# Substitutions in a nanobody against a DUF5615 domain-containing protein

The target was a bacterial DUF5615 domain-containing protein: MKLKLDENLSRHLKPVLASLGHDVLTAADESLLSRPDTEIAAAAFKEARILLTLDIEFADLRKYPPGTHPGIILFRPPSFGPLSVNTFIADFIRSADLSRFTSCVAIVDPTHVRVRSPKKRP

The starting nanobody, numbered sequentially along its chain: EVQLVESGGGLVQPGGSLTLSCAASGFTDGPNAMAWYRQAPGKKRELVAGIKSSGSTVYMDSVKGRFTISRDNAKNSVYLQMNSLRAEDTAVYYCATWDYSEDILKLVWGQGTLVTVSS

Backbone model:
């Protein structure tokens, strides 16, 4: 899969994802550090990359409607320690098929994934 | 609904081999990524090996070269070949997958199969 790591994710996740055969870029790789969320999202969408992030702002379905972008995966780890966060995310990316979240907004908790998929208006 | 059934656990001497099997049912969209976890007494459950729907594999460092994960998509089954077993490999081994058929996905576990490596 083509993936974009947001700036608040550990750079140590890039080699984990690459070892699984993913094409991974970070915000730093594209000189997007300290840029607004909308610019980071726009870069990911232009590059057809699923965005991986810790930032709750990317779960705003009014800004990022499912079906209008390649996908957003928001992680909500069980604790905020750097090792716990990295382990949580690495275990998920090792245990899941990320292609299943194409065009979705997915929120990953320790035991559940809440998925907002493309759908028609009522 | 996705269901997982593990088998193949047992008692084995150090240096021995076992093959664990995980049969899966209830997938609505082709094969999912599947993984083996293990939990030793008093320790947290840890990822041992994973295999993606694409066939790509991952292993924890301590089992690389000794364990091999494989799958048979026609049977919806995943296997863990464990060679050169050591006492520290003693654990309950669990097969796991994400059930992608729902808007709220849960991590699905098998019931586990005990592997004991003892002289």
């Amino acid at each position: 899969m083509k993936l974009k790591l947001d700036e608040n994710l550990s750079r140590h996740l890039k080699p984990v994802l690459a070892s699984l055969g993913h094409d991974v870029l970070t915000a730093a790789d594209e000189s997007l550090l300290s840029r607004p969320d909308t610019e980071i999202a726009a870069a990911a969408f232009k590059e057809a990359r699923i965005l991986l992030t810790l930032d709750i702002e990317f779960a705003d379905l009014r800004k990022y409607p499912p079906g209008t972008h390649p996908g957003i995966i928001l992680f909500r780890p069980p604790s905020f320690g750097p090792l716990s966060v990295n382990t949580f995310i690495a275990d998920f990316i090792r245990s899941a098929d990320l292609s299943r979240f194409t065009s979705c907004v997915a929120i990953v908790d320790p035991t559940h994934v809440r998925v907002r998929s493309p759908k028609k208006r009522p | 609904e996705v269901q997982l059934v593990e088998s193949g656990g047992g008692l084995v001497q150090p240096g021995g081999s076992l093959t664990l099997s995980c049969a899966a049912s209830g997938f609505t969209d082709g094969p999912n990524a599947m993984a083996w976890y293990r939990q030793a007494p008093g320790k947290k459950r840890e990822l041992v090996a994973g295999i993606k729907s694409s066939g790509s594999t991952v292993y924890m460092d301590s089992v690389k070269g000794r364990f091999t994960i494989s799958r048979d998509n026609a049977k919806n089954s995943v296997y863990l070949q464990m060679n050169s077993l050591r006492a520290e490999d003693t654990a309950v081994y669990y097969c796991a997958t994400w059930d992608y058929s729902e808007d709220i996905l849960k991590l699905v576990w098998g019931q586990g199969t005990l592997v004991t490596v003892s002289s």

All structures and outcomes described here are computed predictions, and none was checked by experiment.

## Lysine 52 to aspartate

Changing lysine 52 to aspartate in CDR2 was predicted to destabilize the complex severely relative to the starting design, which remained the reference. Lys52 had lain against the target's Leu20 and Arg94 and hydrogen-bonded to the backbone of Ile93, Arg94 and Ala96. The variant could not be placed reliably. Carbonyl oxygens at the end of a helix suit a positive donor and probably repelled the short, negative aspartate.

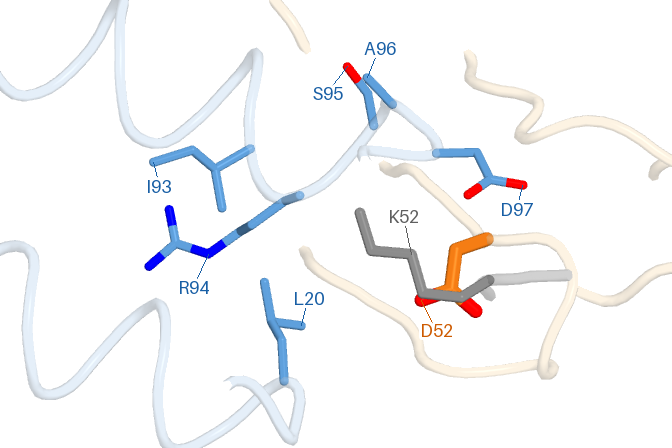
Lysine 52 to aspartate, with the old side chain in gray, the new in orange, and target residues including Ile93, Arg94 and Ala96 in blue. Dashes in these pictures mark polar contacts in a single prediction; the text follows the consensus of the predictions, so the two can differ.

## Tyrosine 100 to glutamine

The substitution of tyrosine 100 to glutamine in CDR3 came out far ahead in the prediction, and this variant became the reference. Tyrosine had rested against the target's Arg100 and Phe101 and hydrogen-bonded to the Asp97 backbone, whereas glutamine bonded to Arg100.

Elsewhere, the binder's Asp103 gained salt bridges to target Arg114 and Arg116, and its Trp98 bonded to the backbone of target Ser95, although its Asn32 and Leu105 lost some contact. A slimmer polar residue may have let the loop settle more favorably.

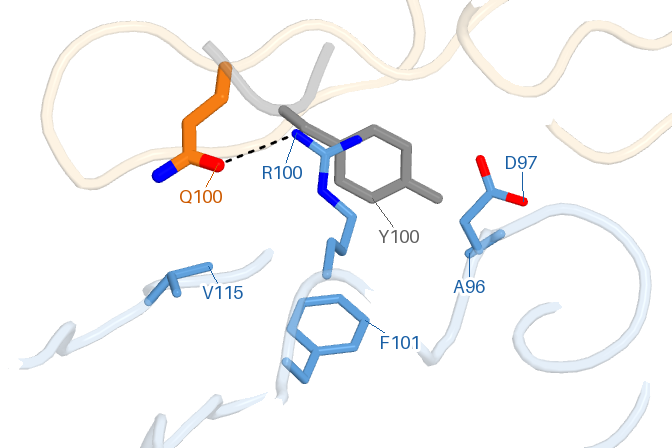
Tyrosine 100 to glutamine, beside the target's Asp97, Arg100 and Phe101.

## Alanine 33 to serine and leucine 105 to tyrosine

Combining alanine 33 to serine in CDR1 with leucine 105 to tyrosine in CDR3 left the prediction about level, and neither was kept. Serine replaced a backbone hydrogen bond to target Asp97 with a side-chain one. Tyrosine, like leucine, touched the target's Arg100, Phe101 and Val113, so its ring reached no new partner.

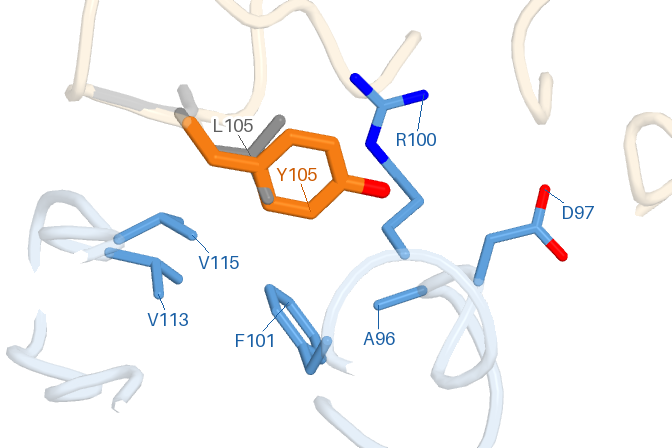
Leucine 105 to tyrosine, with target Arg100, Phe101 and Val113.

## Valine 58 to leucine and tryptophan 98 to tyrosine

A variant carrying valine 58 to leucine in CDR2 and tryptophan 98 to tyrosine in CDR3 fell far behind in the prediction and was dropped. Valine had contacted the target's Leu20 and Arg94, while tryptophan had covered its Phe92, Ala96 and Val113 and bonded to Ser95. No dependable arrangement emerged for the variant. Loss of the broad indole was a plausible cause, but the substitutions were not separated.

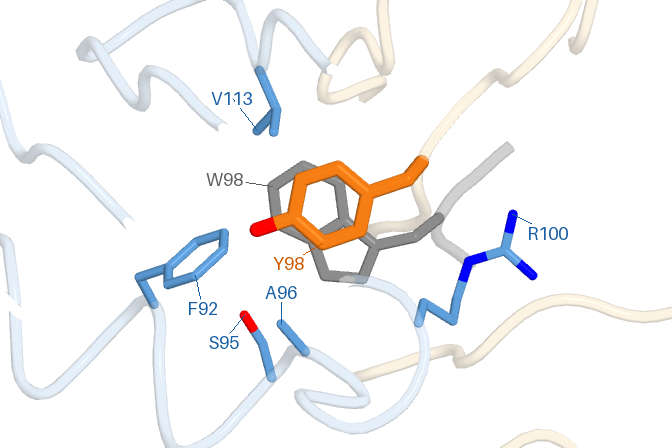
Tryptophan 98 to tyrosine, near target Phe92, Ser95, Ala96 and Val113.

## Valine 58 to tryptophan and glutamate 102 to glycine

Together, valine 58 to tryptophan and glutamate 102 to glycine were predicted to stabilize the complex, and both entered the reference. Trp58 lay against target Arg94, while CDR3 position 102 made no lasting contact before or after. The binder's Leu47 and Lys52 gained packing, though its Asp103 lost the bridge to target Arg114. An aromatic face suits arginine and glycine frees a loop's backbone, so either substitution could have contributed.

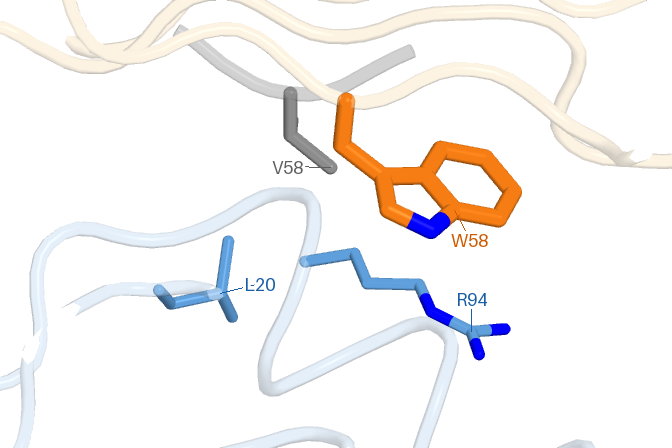
Valine 58 to tryptophan, beside target Leu20 and Arg94.

## Aspartate 103 to glutamine

Changing aspartate 103 to glutamine in CDR3 made little difference to the prediction, and the reference stood. The salt bridge to target Arg116 disappeared, but the main-chain hydrogen bond with Val115 persisted. The charge therefore seemed dispensable here.

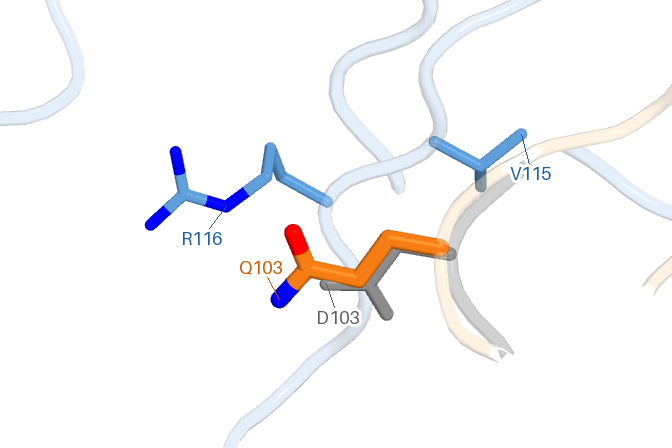
Aspartate 103 to glutamine, with target Val115 and Arg116.

## Tryptophan 58 to glutamine and tryptophan 98 to isoleucine

Pairing tryptophan 58 to glutamine with tryptophan 98 to isoleucine was predicted to destabilize the complex greatly, and both tryptophans were retained. The variant's position on the target was uncertain. It lacked the rings that had covered target Arg94 and the patch around Phe92, which the smaller side chains presumably could not replace, although their separate effects were unresolved.

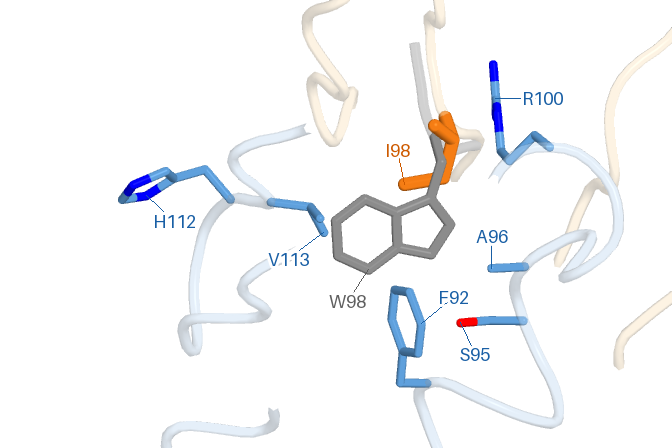
Tryptophan 98 to isoleucine, overlaid on the reference's pose near target Phe92, Ala96 and Val113.

## Leucine 107 to arginine

With leucine 107 to arginine in CDR3, the variant came out ahead in the prediction and became the reference. Leucine had only grazed target Thr111, whereas arginine formed a salt bridge with Asp91 on the target helix. The binder's framework Tyr37 also gained packing and a hydrogen bond with Asp91, as its Leu47 lost contact there. The long cation apparently organized a polar cluster around this carboxylate.

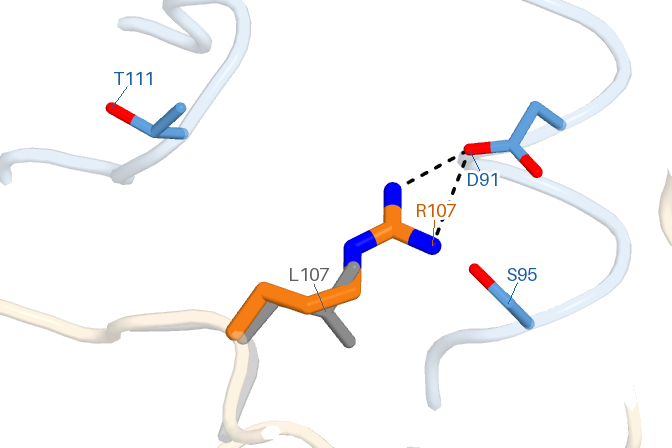
Leucine 107 to arginine, among target Asp91, Ser95 and Thr111.

## Arginine 107 to threonine

The prediction put arginine 107 to threonine far behind, so arginine stayed. Threonine made no persistent contact. The salt bridge to target Asp91 vanished, along with the binder's Tyr37 contacts there and the bond from its Trp98 to target Ser95. This suggested that arginine also supported neighboring interactions.

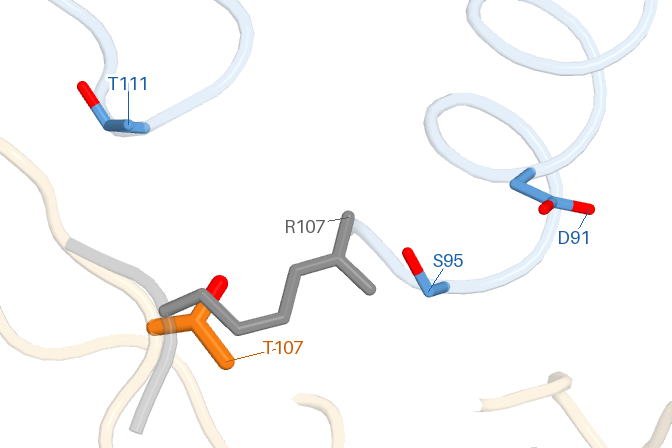
Arginine 107 to threonine, with target Asp91, Ser95 and Thr111.

## Asparagine 32 to histidine

The CDR1 substitution asparagine 32 to histidine was predicted to be roughly neutral and was not adopted. Asparagine had hydrogen-bonded to target Arg100, while histidine merely brushed that residue and Asp97. The bond appeared to contribute little.

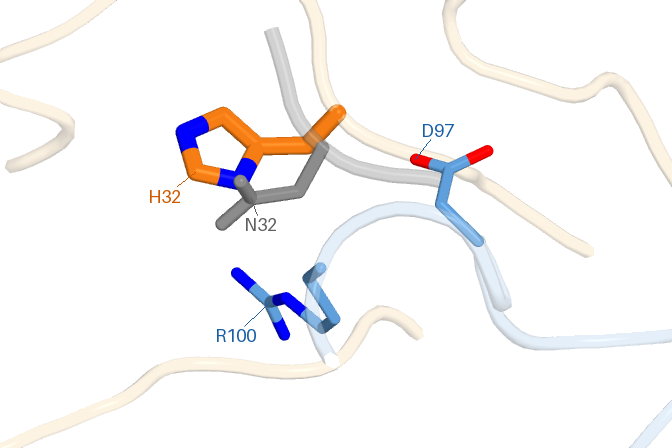
Asparagine 32 to histidine, near target Asp97 and Arg100.

## Tryptophan 58 to valine and arginine 107 to threonine

A large destabilization was predicted for tryptophan 58 to valine combined with arginine 107 to threonine, leaving the reference unchanged. Trp58 had contacted target Leu20 and Arg94, and Arg107 had paired with target Asp91. The variant gave no trustworthy geometry. Threonine alone had already been costly, so valine's share could not be judged.

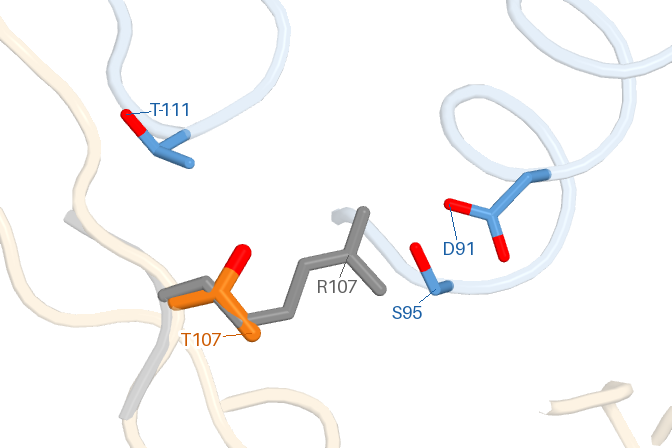
Arginine 107 to threonine, overlaid on the reference's pose beside target Asp91, Ser95 and Thr111.

## Tryptophan 98 to leucine

On its own, tryptophan 98 to leucine came out far behind in the prediction and was discarded. Leucine still touched target Val113 but no longer reached Phe92 or Ala96, and it could not bond to Ser95. The binder's Tyr37 also lost its hold on target Asp91. Hydrophobicity alone seemed insufficient at a site suited to the indole's breadth and hydrogen-bond donor.

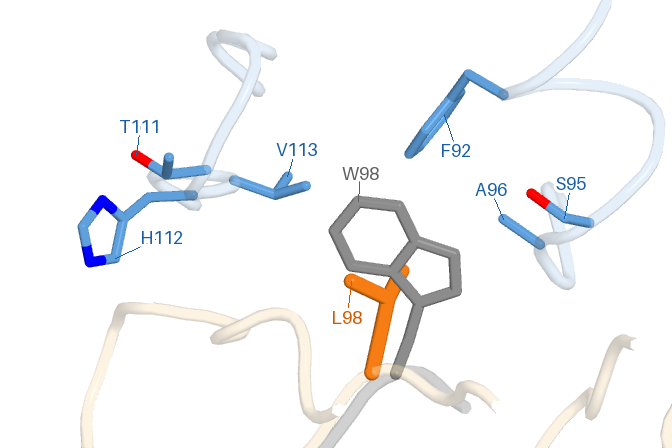
Tryptophan 98 to leucine, with target Phe92, Ser95, Ala96 and Val113.

## Alanine 33 to isoleucine and aspartate 103 to glutamate

The variant with alanine 33 to isoleucine and aspartate 103 to glutamate roughly tied with the reference in the prediction and was set aside. Isoleucine leaned on target Ser95 and Asp97 but lost alanine's backbone bond to the latter. Glutamate kept the main-chain bond to target Val115 and added a bridge to Arg116, which this reference lacked. Meanwhile, the binder's Lys52 lost its bonds to the target backbone, so gains and losses may have cancelled.

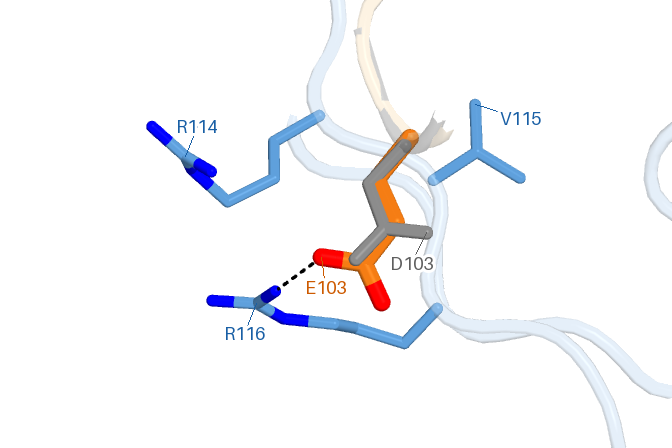
Aspartate 103 to glutamate, alongside target Arg114, Val115 and Arg116.

## Leucine 105 to methionine

Predicted stability hardly moved with leucine 105 to methionine, and leucine was retained. Methionine preserved the packing on target Phe101 and Val113 and the main-chain bond to Val113, and it also reached Phe92. The similar hydrophobic side chains appeared interchangeable despite the added contact.

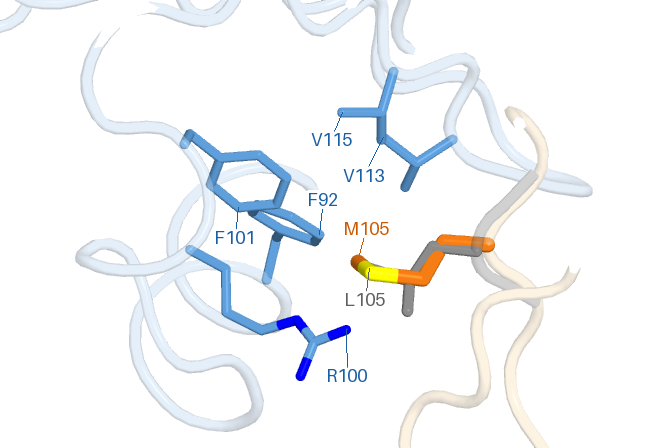
Leucine 105 to methionine, among target Phe92, Phe101 and Val113.

## Lysine 52 to arginine and leucine 105 to alanine

Introducing lysine 52 to arginine with leucine 105 to alanine was predicted to destabilize the complex, and neither was carried forward. Arginine still bonded to the backbone of target Ile93 and Arg94 but lost Ala96. Alanine kept the main-chain bond to target Val113 while giving up the packing on it and on Phe101. Either loss could have accounted for the result.

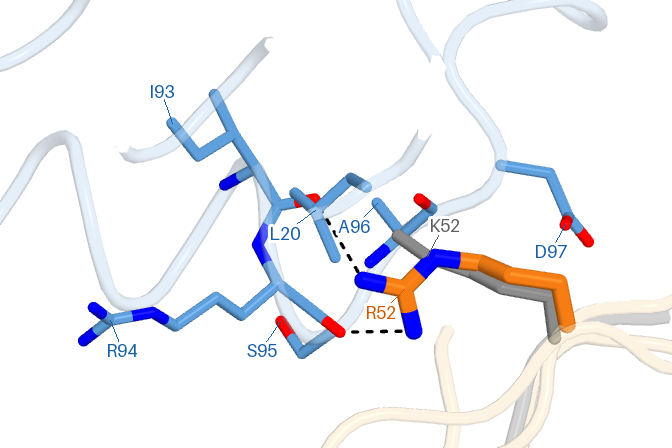
Lysine 52 to arginine, beside target Ile93, Arg94 and Ala96.

## The resulting design

The best design came out far ahead of the start in the prediction. It carried valine 58 to tryptophan, tyrosine 100 to glutamine, glutamate 102 to glycine and leucine 107 to arginine.

Its sequence was: EVQLVESGGGLVQPGGSLTLSCAASGFTDGPNAMAWYRQAPGKKRELVAGIKSSGSTWYMDSVKGRFTISRDNAKNSVYLQMNSLRAEDTAVYYCATWDQSGDILKRVWGQGTLVTVSS

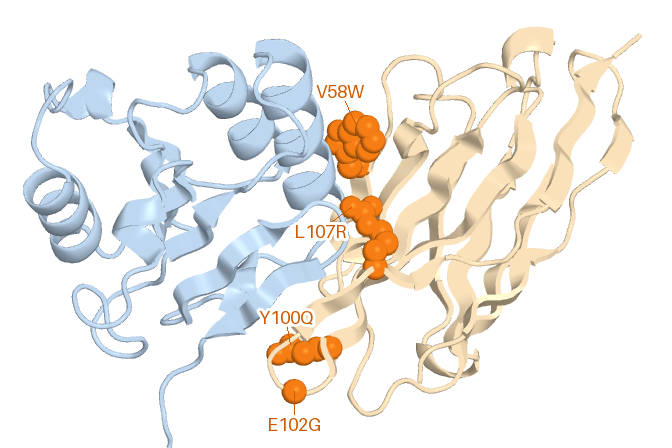
The whole final complex, with the target in pale blue, the binder in pale orange and the side chains that differ from the start as orange spheres.

## What the target wants from a binder

The predictions favored a binder that gripped the target from Asp91 to Asp97. Tryptophan at binder position 98 covered the hydrophobic patch between helix and strand, arginine at 107 joined Tyr37 at target Asp91, and lysine at 52 met the backbone carbonyls at the helix end. Glutamine was strongly preferred to tyrosine at binder position 100, while Trp58 and Gly102 were favored as a pair.

Along the target strand, binder positions 103 and 105 supplied main-chain hydrogen bonds and allowed more variety, with polar or acidic residues at 103 and sizable hydrophobic or aromatic ones at 105. The predictions argued against an acid at 52, a smaller residue at 98, threonine at 107, and arginine at 52 combined with alanine at 105.